Recognition of an arginine-rich site on THEM4 by a minibinder

An arginine-rich surface poses a double problem: each arginine ends in a charged group that needs water or a polar partner, yet its hydrocarbon stem can pack against nonpolar neighbours. This site on acyl-coenzyme A thioesterase THEM4, from Chloroflexota, mixes such side chains with hydrophobic ones. All structures and binding outcomes described here are computed rather than measured.

Target sequence: MALIPEFLDESLPAINADSTDHGCFGCGDGNPHGLRLRFRPYPAGGVWGRFVPSELHQGYLSMTHGGITATILDEAMSWAITNAGDIGVTARMTLSFRNPAHVGESLVVLADVQQRRGRLIDAAATLYRERDGAIIAQAEGRFMRVTQEQAAAWAVAYAADTPDSVFGRAATRNASS

Starting 75-residue minibinder: MAKYTREQLEEIAWEILDDMVDNGLIEDEFVDDYIVGYFYMPEEDREELGRILRELLAEYKASGADASWRRRKRR

The predicted pose of the binder on its target:
């Protein structure tokens, strides 16, 4: 099975394009060793992102390290939650590895919020090999919405100059709710 | 190093319990998930918060999940 490229519109701006001036390993431009992941809305719900591993992400025998795969999945779920209007932190994550991801292969992650129950937010993500649609790995994550106080602090720290960004709007919303 | 008074931690524990009960999240496993949201709190305070919350949750369950229990207990 192959992913259908027509639903992966890269011409749209990434939802996190205005939230990259920091040292996050997943999506920050200020981390020279970071993955610089970018996410865009997916039409059926949630977000998607693309990543091509290099030798710097290698585990065994030109395979992508499982920890890189885990980072992609966690970051995607976090941005799916942020795109849905909440700022949360990872409380738990369960991963299932299905097929290897080799260095140089284009990978696509899809993530979405599964449910909300109070401050608990469940999300899921799947990492695919773009060429043929094979599932590389799947994750289920449980996130905890941060407190109003923490959301207010992060709105100031990360979104003072970008209040209308996806992150800025989510942080401001959570600071008032 | 502890930064919260017992009274402050009890108030926070009640806020957490209200959210848990209002959403049907009464199993013990959810306590640890909620405490993650207080990652900025010193470790000693988070541990005490967890103890207080578990005590309240256990009492709530012992009441038979009585809808009026929270009003009576908080009084």
């Amino acid at each position: 099975m192959a992913l259908i490229p027509e639903f992966l519109d890269e011409s749209l701006p990434a939802i996190n394009a205005d939230s990259t001036d920091h040292g996050c390993f997943g999506c920050g431009d200020g981390n020279p060793h970071g993955l610089r992941l970018r996410f865009r809305p997916y039409p059926a719900g949630g977000v998607w992102g693309r990543f091509v591993p290099s030798e710097l992400h290698q585990g065994y025998l030109s395979m992508t390290h499982g920890g890189i795969t885990a980072t992609i999945l966690d970051e995607a779920m976090s941005w799916a939650i942020t795109n849905a209007g909440d700022i949360g932190v990872t409380a738990r994550m369960t991963l299932s590895f299905r097929n290897p991801a080799h260095v140089g292969e284009s990978l696509v992650v899809l993530a979405d919020v599964q449910q909300r129950r109070g401050r608990l937010i469940d999300a899921a993500a799947t990492l695919y090999r773009e060429r043929d649609g094979a599932i590389i790995a799947q994750a289920e994550g449980r996130f905890m919405r941060v407190t109003q106080e923490q959301a207010a602090a992060w709105a100031v720290a990360y979104a003072a100059d970008t209040p209308d960004s996806v992150f800025g709007r989510a942080a401001t919303r959570n600071a008032s709710s | 190093m502890a930064k919260y008074t017992r009274e402050q931690l009890e108030e926070i524990a009640w806020e957490i319990l209200d959210d848990m009960v209002d959403n049907g999240l009464i199993e013990d496993e959810f306590v640890d998930d909620y405490i993650v949201g207080y990652f900025y709190m010193p470790e000693e305070d988070r541990e005490e918060l967890g103890r207080i919350l578990r005590e309240l949750l256990a009492e709530y369950k012992a009441s038979g999940a009585d809808a009026s229990w929270r009003r009576r207990k908080r009084r």

The target presents Arg92, Arg117 and Arg142 on strands and Arg119 on a loop, among the nonpolar Val89, Ala91, Leu120 and Met144. All mutations are in the binder, and residues numbered above 75 belong to the target. Each variant is made from the running best, initially the starting design.

1. Asp19→Val and Asp33→Leu replace two acids. Asp19, in helix 1, hydrogen-bonds to the backbone of target Arg119; Asp33, in helix 2, touches Ala91 and forms salt bridges with Arg92 and Arg142. Predicted binding trails far behind that of the running best. No reliable complex emerges. Lost polar pairing is a plausible cause, but the two mutations cannot be judged separately.

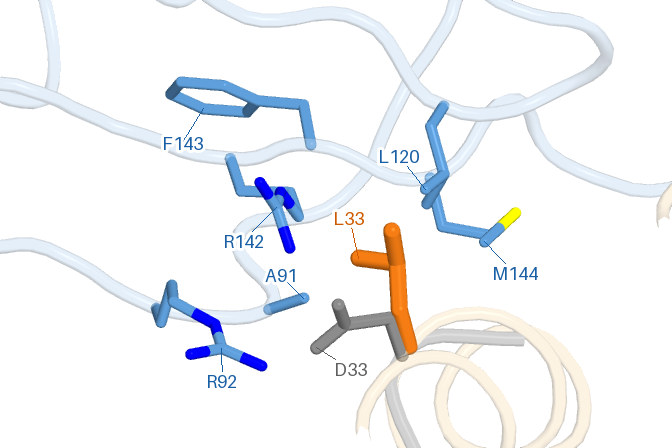
Asp33→Leu, overlaid on the earlier pose near target Ala91, Arg92 and Arg142, with the old side chain gray, the new one orange and target residues blue. Dashes in these pictures mark polar contacts in a single prediction; the text goes by what most predictions agree on, which may be fewer bonds.

2. Asp19→Asn accompanies Asn23→Val in helix 1. Asp19 bonds to the backbone of target Arg119, while Asn23 lies against Arg117 and bonds to the backbone of Gly118. The computed effect on binding is strongly unfavorable. The binder cannot be placed with confidence. Asparagine lacks the charge and valine the side-chain hydrogen bond, which together may loosen the hold on the target loop.

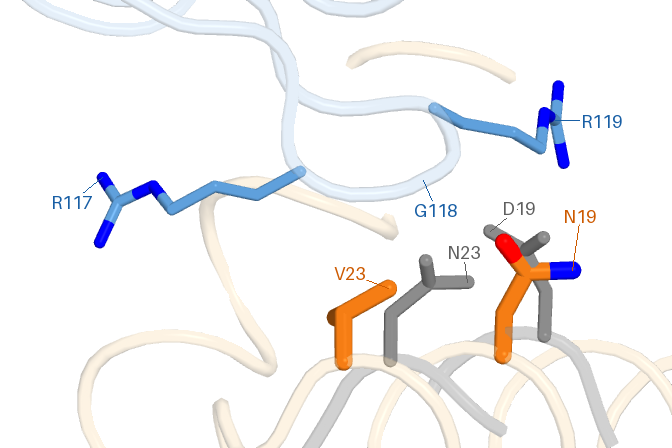
Asp19→Asn and Asn23→Val beside target Arg117, Gly118 and Arg119.

3. Val36→Trp enlarges a helix 2 residue touching target Ala91, and Tyr38→Thr shortens a loop residue that meets Thr147 and hydrogen-bonds to Arg119. This variant is expected to bind about as well as the running best, which stays. Trp36 keeps Ala91, reaches Val89 and bonds to the Thr90 backbone, whereas Thr38 makes no lasting contact. Gain and loss may cancel.

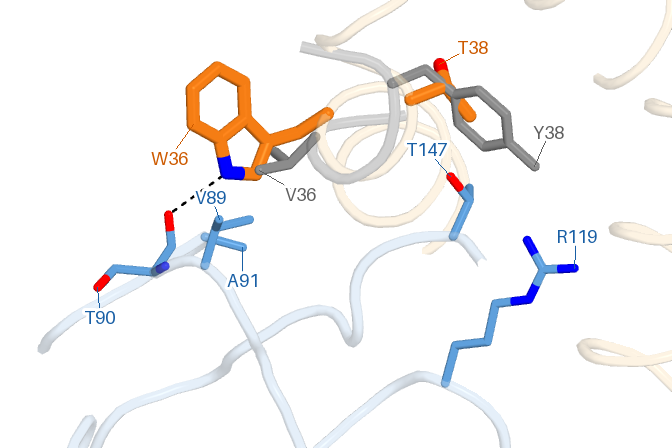
Val36→Trp and Tyr38→Thr with target Val89, Thr90, Ala91, Arg119 and Thr147.

4. Asp19→Glu lengthens the acid at the target's Arg119 backbone, and Tyr34→Phe removes the hydroxyl from a helix 2 ring lying against Arg119, Leu120 and Met144. Should the binder carry both, its predicted affinity holds roughly steady, and neither is adopted. Glu19 preserves the backbone bond, and Phe34 retains Leu120 and Met144 but not Arg119. Conserving an acid and a ring apparently suffices.

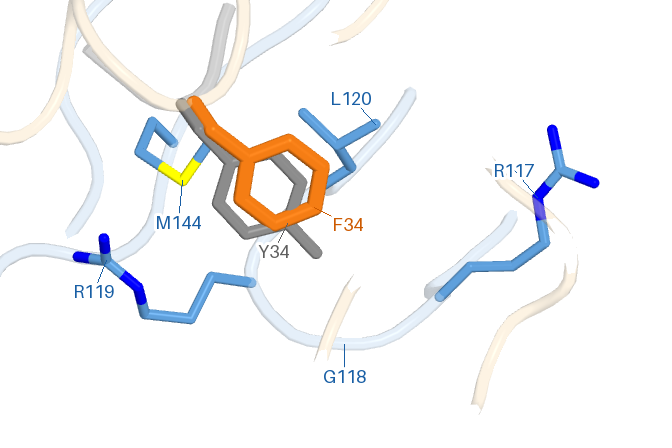
Tyr34→Phe near target Arg119, Leu120 and Met144.

5. Leu25→Glu and Phe39→His alter two loop residues. Leu25 rests against target Arg117 and Leu120, and Phe39 against Val89, Gln150 and Trp154. For modelled binding, the pair is harmful. No dependable binding geometry results. Both mutations put more polar groups at largely nonpolar contacts, so either could be responsible.

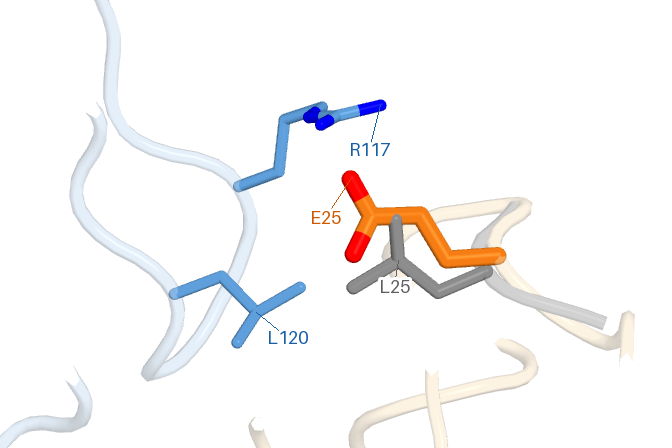
Leu25→Glu, overlaid on the earlier pose beside target Arg117 and Leu120.

6. Phe30→Tyr adds a hydroxyl to a helix 2 ring that contacts target Leu120 and Arg142. Predicted binding resembles that of the running best, so phenylalanine stays. Tyrosine meets the same partners, suggesting that the ring does the work and the hydroxyl adds little.

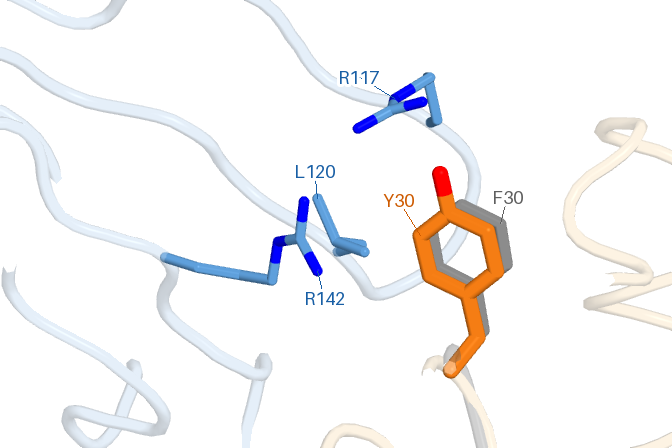
Phe30→Tyr with target Arg117, Leu120 and Arg142.

7. Asp33→Arg reverses the charge paired with target Arg92 and Arg142, while Tyr34→His changes the ring against Arg119, Leu120 and Met144. The combination is computed to be highly unfavorable. Its bound arrangement is uncertain. Repulsion among arginines is a likely contributor, though the smaller, more polar histidine may also pack poorly.

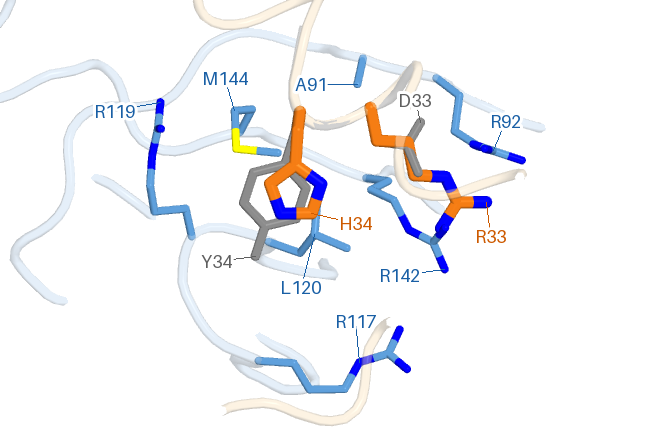
Asp33→Arg and Tyr34→His, overlaid on the earlier pose near target Arg92, Leu120, Arg142 and Met144.

8. Gly37→Ala comes with Ala67→Ser. Gly37, in helix 2, only grazes target Arg119, Met144 and Thr147; Ala67 lies in a loop without sustained target contact. The variant is expected to bind more tightly than the running best, and replaces it. Ala37 lightly brushes Val89, Met144, Arg145 and Thr147, binder Asp33 gains contact with Met144, and Ser67 stays unengaged. Alanine may steady the helix or fill a small gap, although its contribution is not isolated.

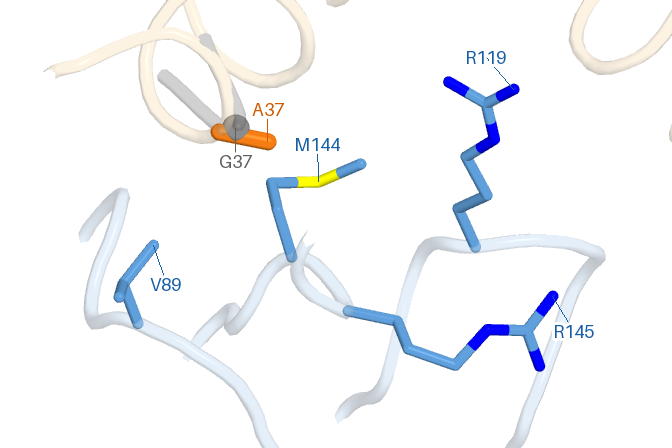
Gly37→Ala near target Val89, Arg119, Met144 and Arg145.

9. Asp19→Ser and Leu25→Ala shorten two side chains, the first meeting target Gly118 and Arg119, the second Arg117 and Leu120. Predicted binding falls far short of the running best's. No convincing complex forms in the model. Losing the acid and neighbouring nonpolar bulk together probably weakens the grip on this stretch of the target.

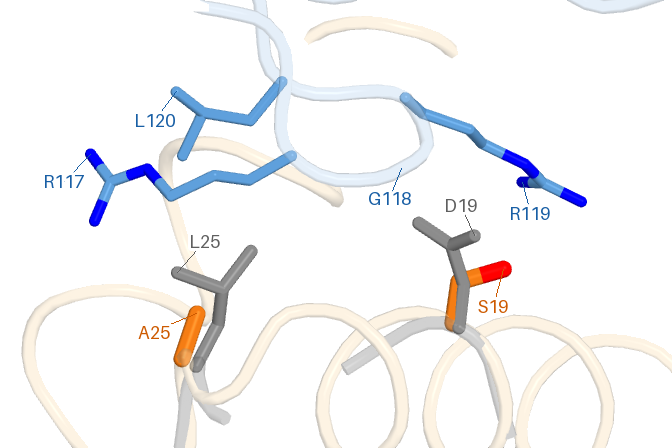
Asp19→Ser and Leu25→Ala, overlaid on the earlier pose beside target Arg117, Gly118, Arg119 and Leu120.

10. Glu15→Asp shortens a helix 1 acid that scarcely meets target Arg119, and Tyr40→Ser removes a loop residue's ring from beside Thr147. The computed effect is favorable, and both mutations enter the running best. Asp15 forms a salt bridge with Arg119, and Ser40 hydrogen-bonds to Gln150. Binder Phe39 also gains contact with Val146, while Tyr38 loses its bond to Arg119. Either new polar pairing could account for the improvement.

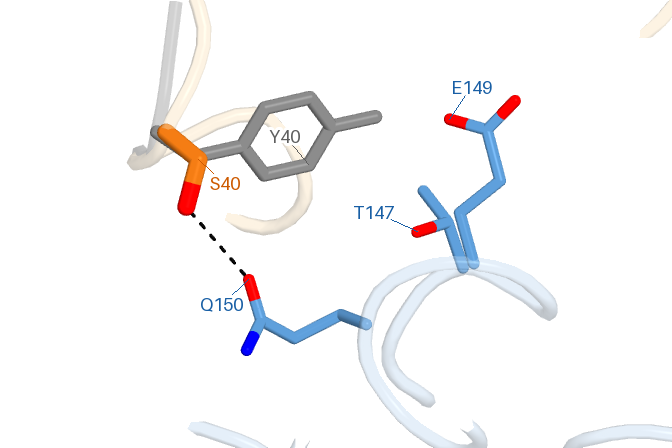
Tyr40→Ser with target Thr147, Glu149 and Gln150.

11. Ile26→Thr, in a loop, and Ser68→Glu, in helix 4, change residues with no persistent target contact. Should the binder carry both, its predicted affinity rises, making this the running best. Neither new residue engages the target, but binder Asp19 gains a salt bridge with Arg119. An indirect effect of loop shape or added negative charge is possible; direct contacts at the mutated positions offer no explanation.

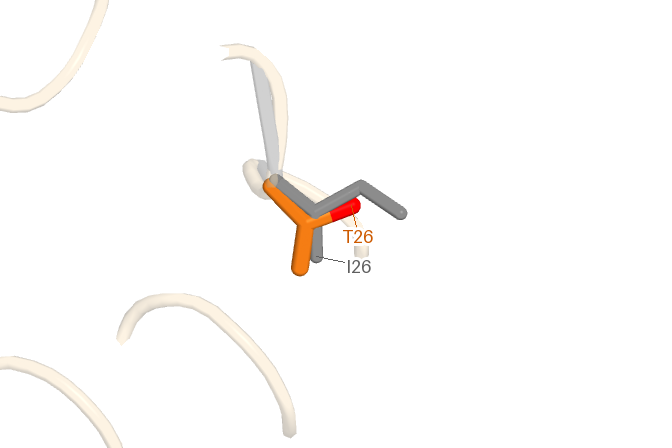
Ile26→Thr, with no target residue near enough to be drawn.

12. Asp15→Glu restores the longer acid where aspartate pairs with target Arg119, and Asn23→Asp replaces the amide that touches Arg117 and bonds to the Gly118 backbone. For predicted binding, the pair is very harmful. Glu15 loses the salt bridge, and Asp23 exchanges the Gly118 bond for a backbone hydrogen bond with Arg117. Binder Asp19 also loses its packing and backbone bond at Arg119, and Phe30 leaves Leu120. The network around the target loop appears disturbed, by one mutation or both.

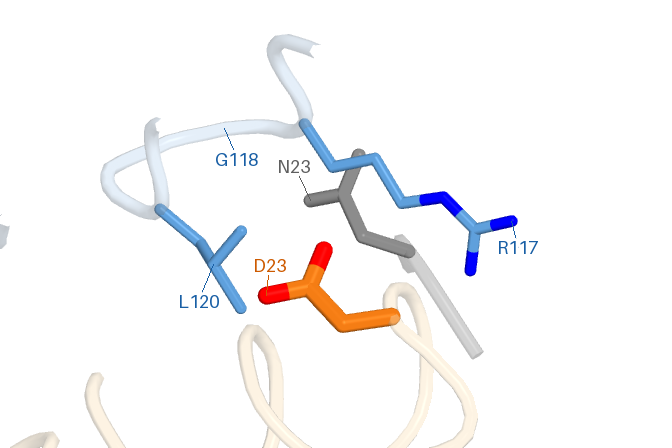
Asn23→Asp beside target Arg117, Gly118 and Leu120.

13. Asp33→Gly removes a side chain that bridges target Arg92 and Arg142 and contacts Ala91 and Met144. This variant is expected to bind far less tightly than the running best. Glycine merely skims Ala91 and Met144, the bridges vanish, and binder Asp19 loses its salt bridge too. This single mutation isolates the value of Asp33. Glycine may also destabilize the helix, but lost charge pairing would fit the leucine and arginine variants as well.

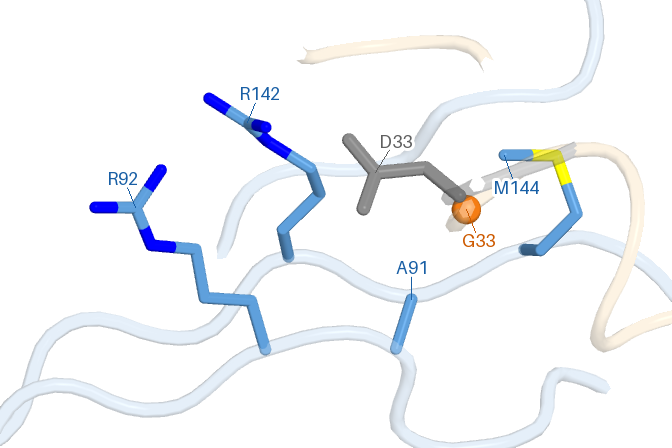
Asp33→Gly with target Ala91, Arg92, Arg142 and Met144.

14. Glu27→Asp shortens a loop acid that has no stable partner on the target. With this mutation, predicted affinity rises, and the variant becomes the running best. Asp27 likewise finds no partner, so the contacts do not explain the gain.

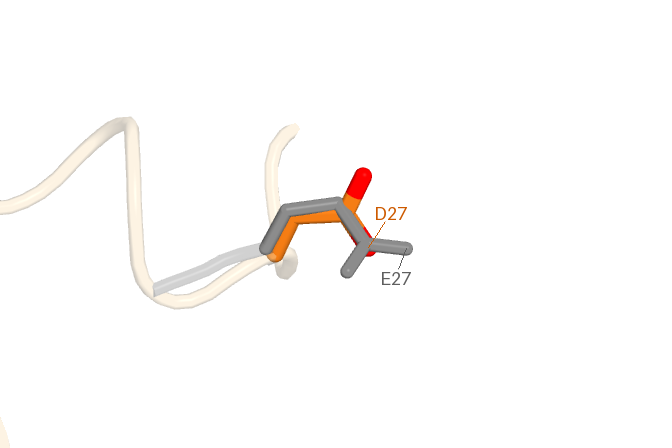
Glu27→Asp, with no target residue close enough to appear.

15. Glu29→Ile and Phe30→Leu change neighbours in helix 2. Glu29 now forms a salt bridge and a backbone hydrogen bond with target Arg92, while Phe30 lies against Leu120 and Arg142. For modelled binding, the changes are harmful, and the running best stands. Both new side chains make only glancing contact with those partners; binder Asp33 also loses Met144, and Tyr34 loses Arg119. The missing charge and ring probably outweigh a restored bond from Tyr38 to Arg119.

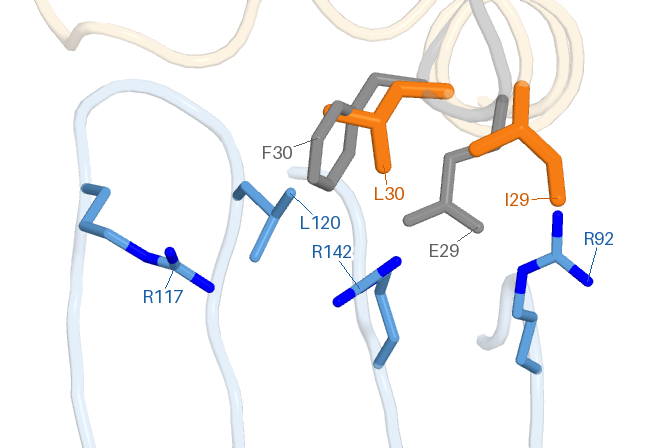
Glu29→Ile and Phe30→Leu near target Arg92, Arg117, Leu120 and Arg142.

The overall best is variant 14, carrying Glu15→Asp, Ile26→Thr, Glu27→Asp, Gly37→Ala, Tyr40→Ser, Ala67→Ser and Ser68→Glu. It is predicted to bind far better than the starting design, with a confidently modelled interface.

Final sequence: MAKYTREQLEEIAWDILDDMVDNGLTDDEFVDDYIVAYFSMPEEDREELGRILRELLAEYKASGADSEWRRRKRR

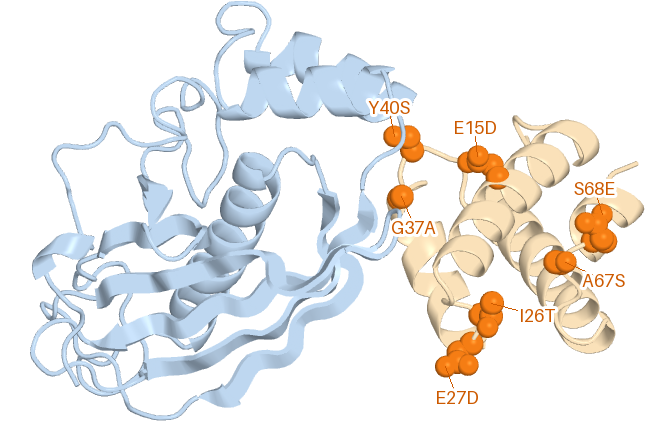
The final complex, with the target pale blue, the binder pale orange and side chains that differ from the start as orange spheres.

The predictions favor a binder that meets this target's arginines with well-placed acids. The clearest case is binder Asp33, paired with Arg92 and Arg142 and supported by Glu29. At the target's Gly118–Arg119 loop, they favor Asp15, either acid at position 19 and the amide of Asn23, although that evidence comes from paired mutations.

Beside these polar anchors, the favored designs cover target Leu120, Met144, Val89 and Trp154 with nonpolar bulk: Leu25, phenylalanine or tyrosine at positions 30 and 34, and Phe39. Ala37 and Ser40 accompany predicted gains, as do Thr26 and Asp27 outside the contact surface, while positions 36 and 38 tolerate a joint change. The predictions argue against removing or reversing the interface acids, and against combinations that make the side chains at 25, 30, 34 or 39 markedly smaller or more polar.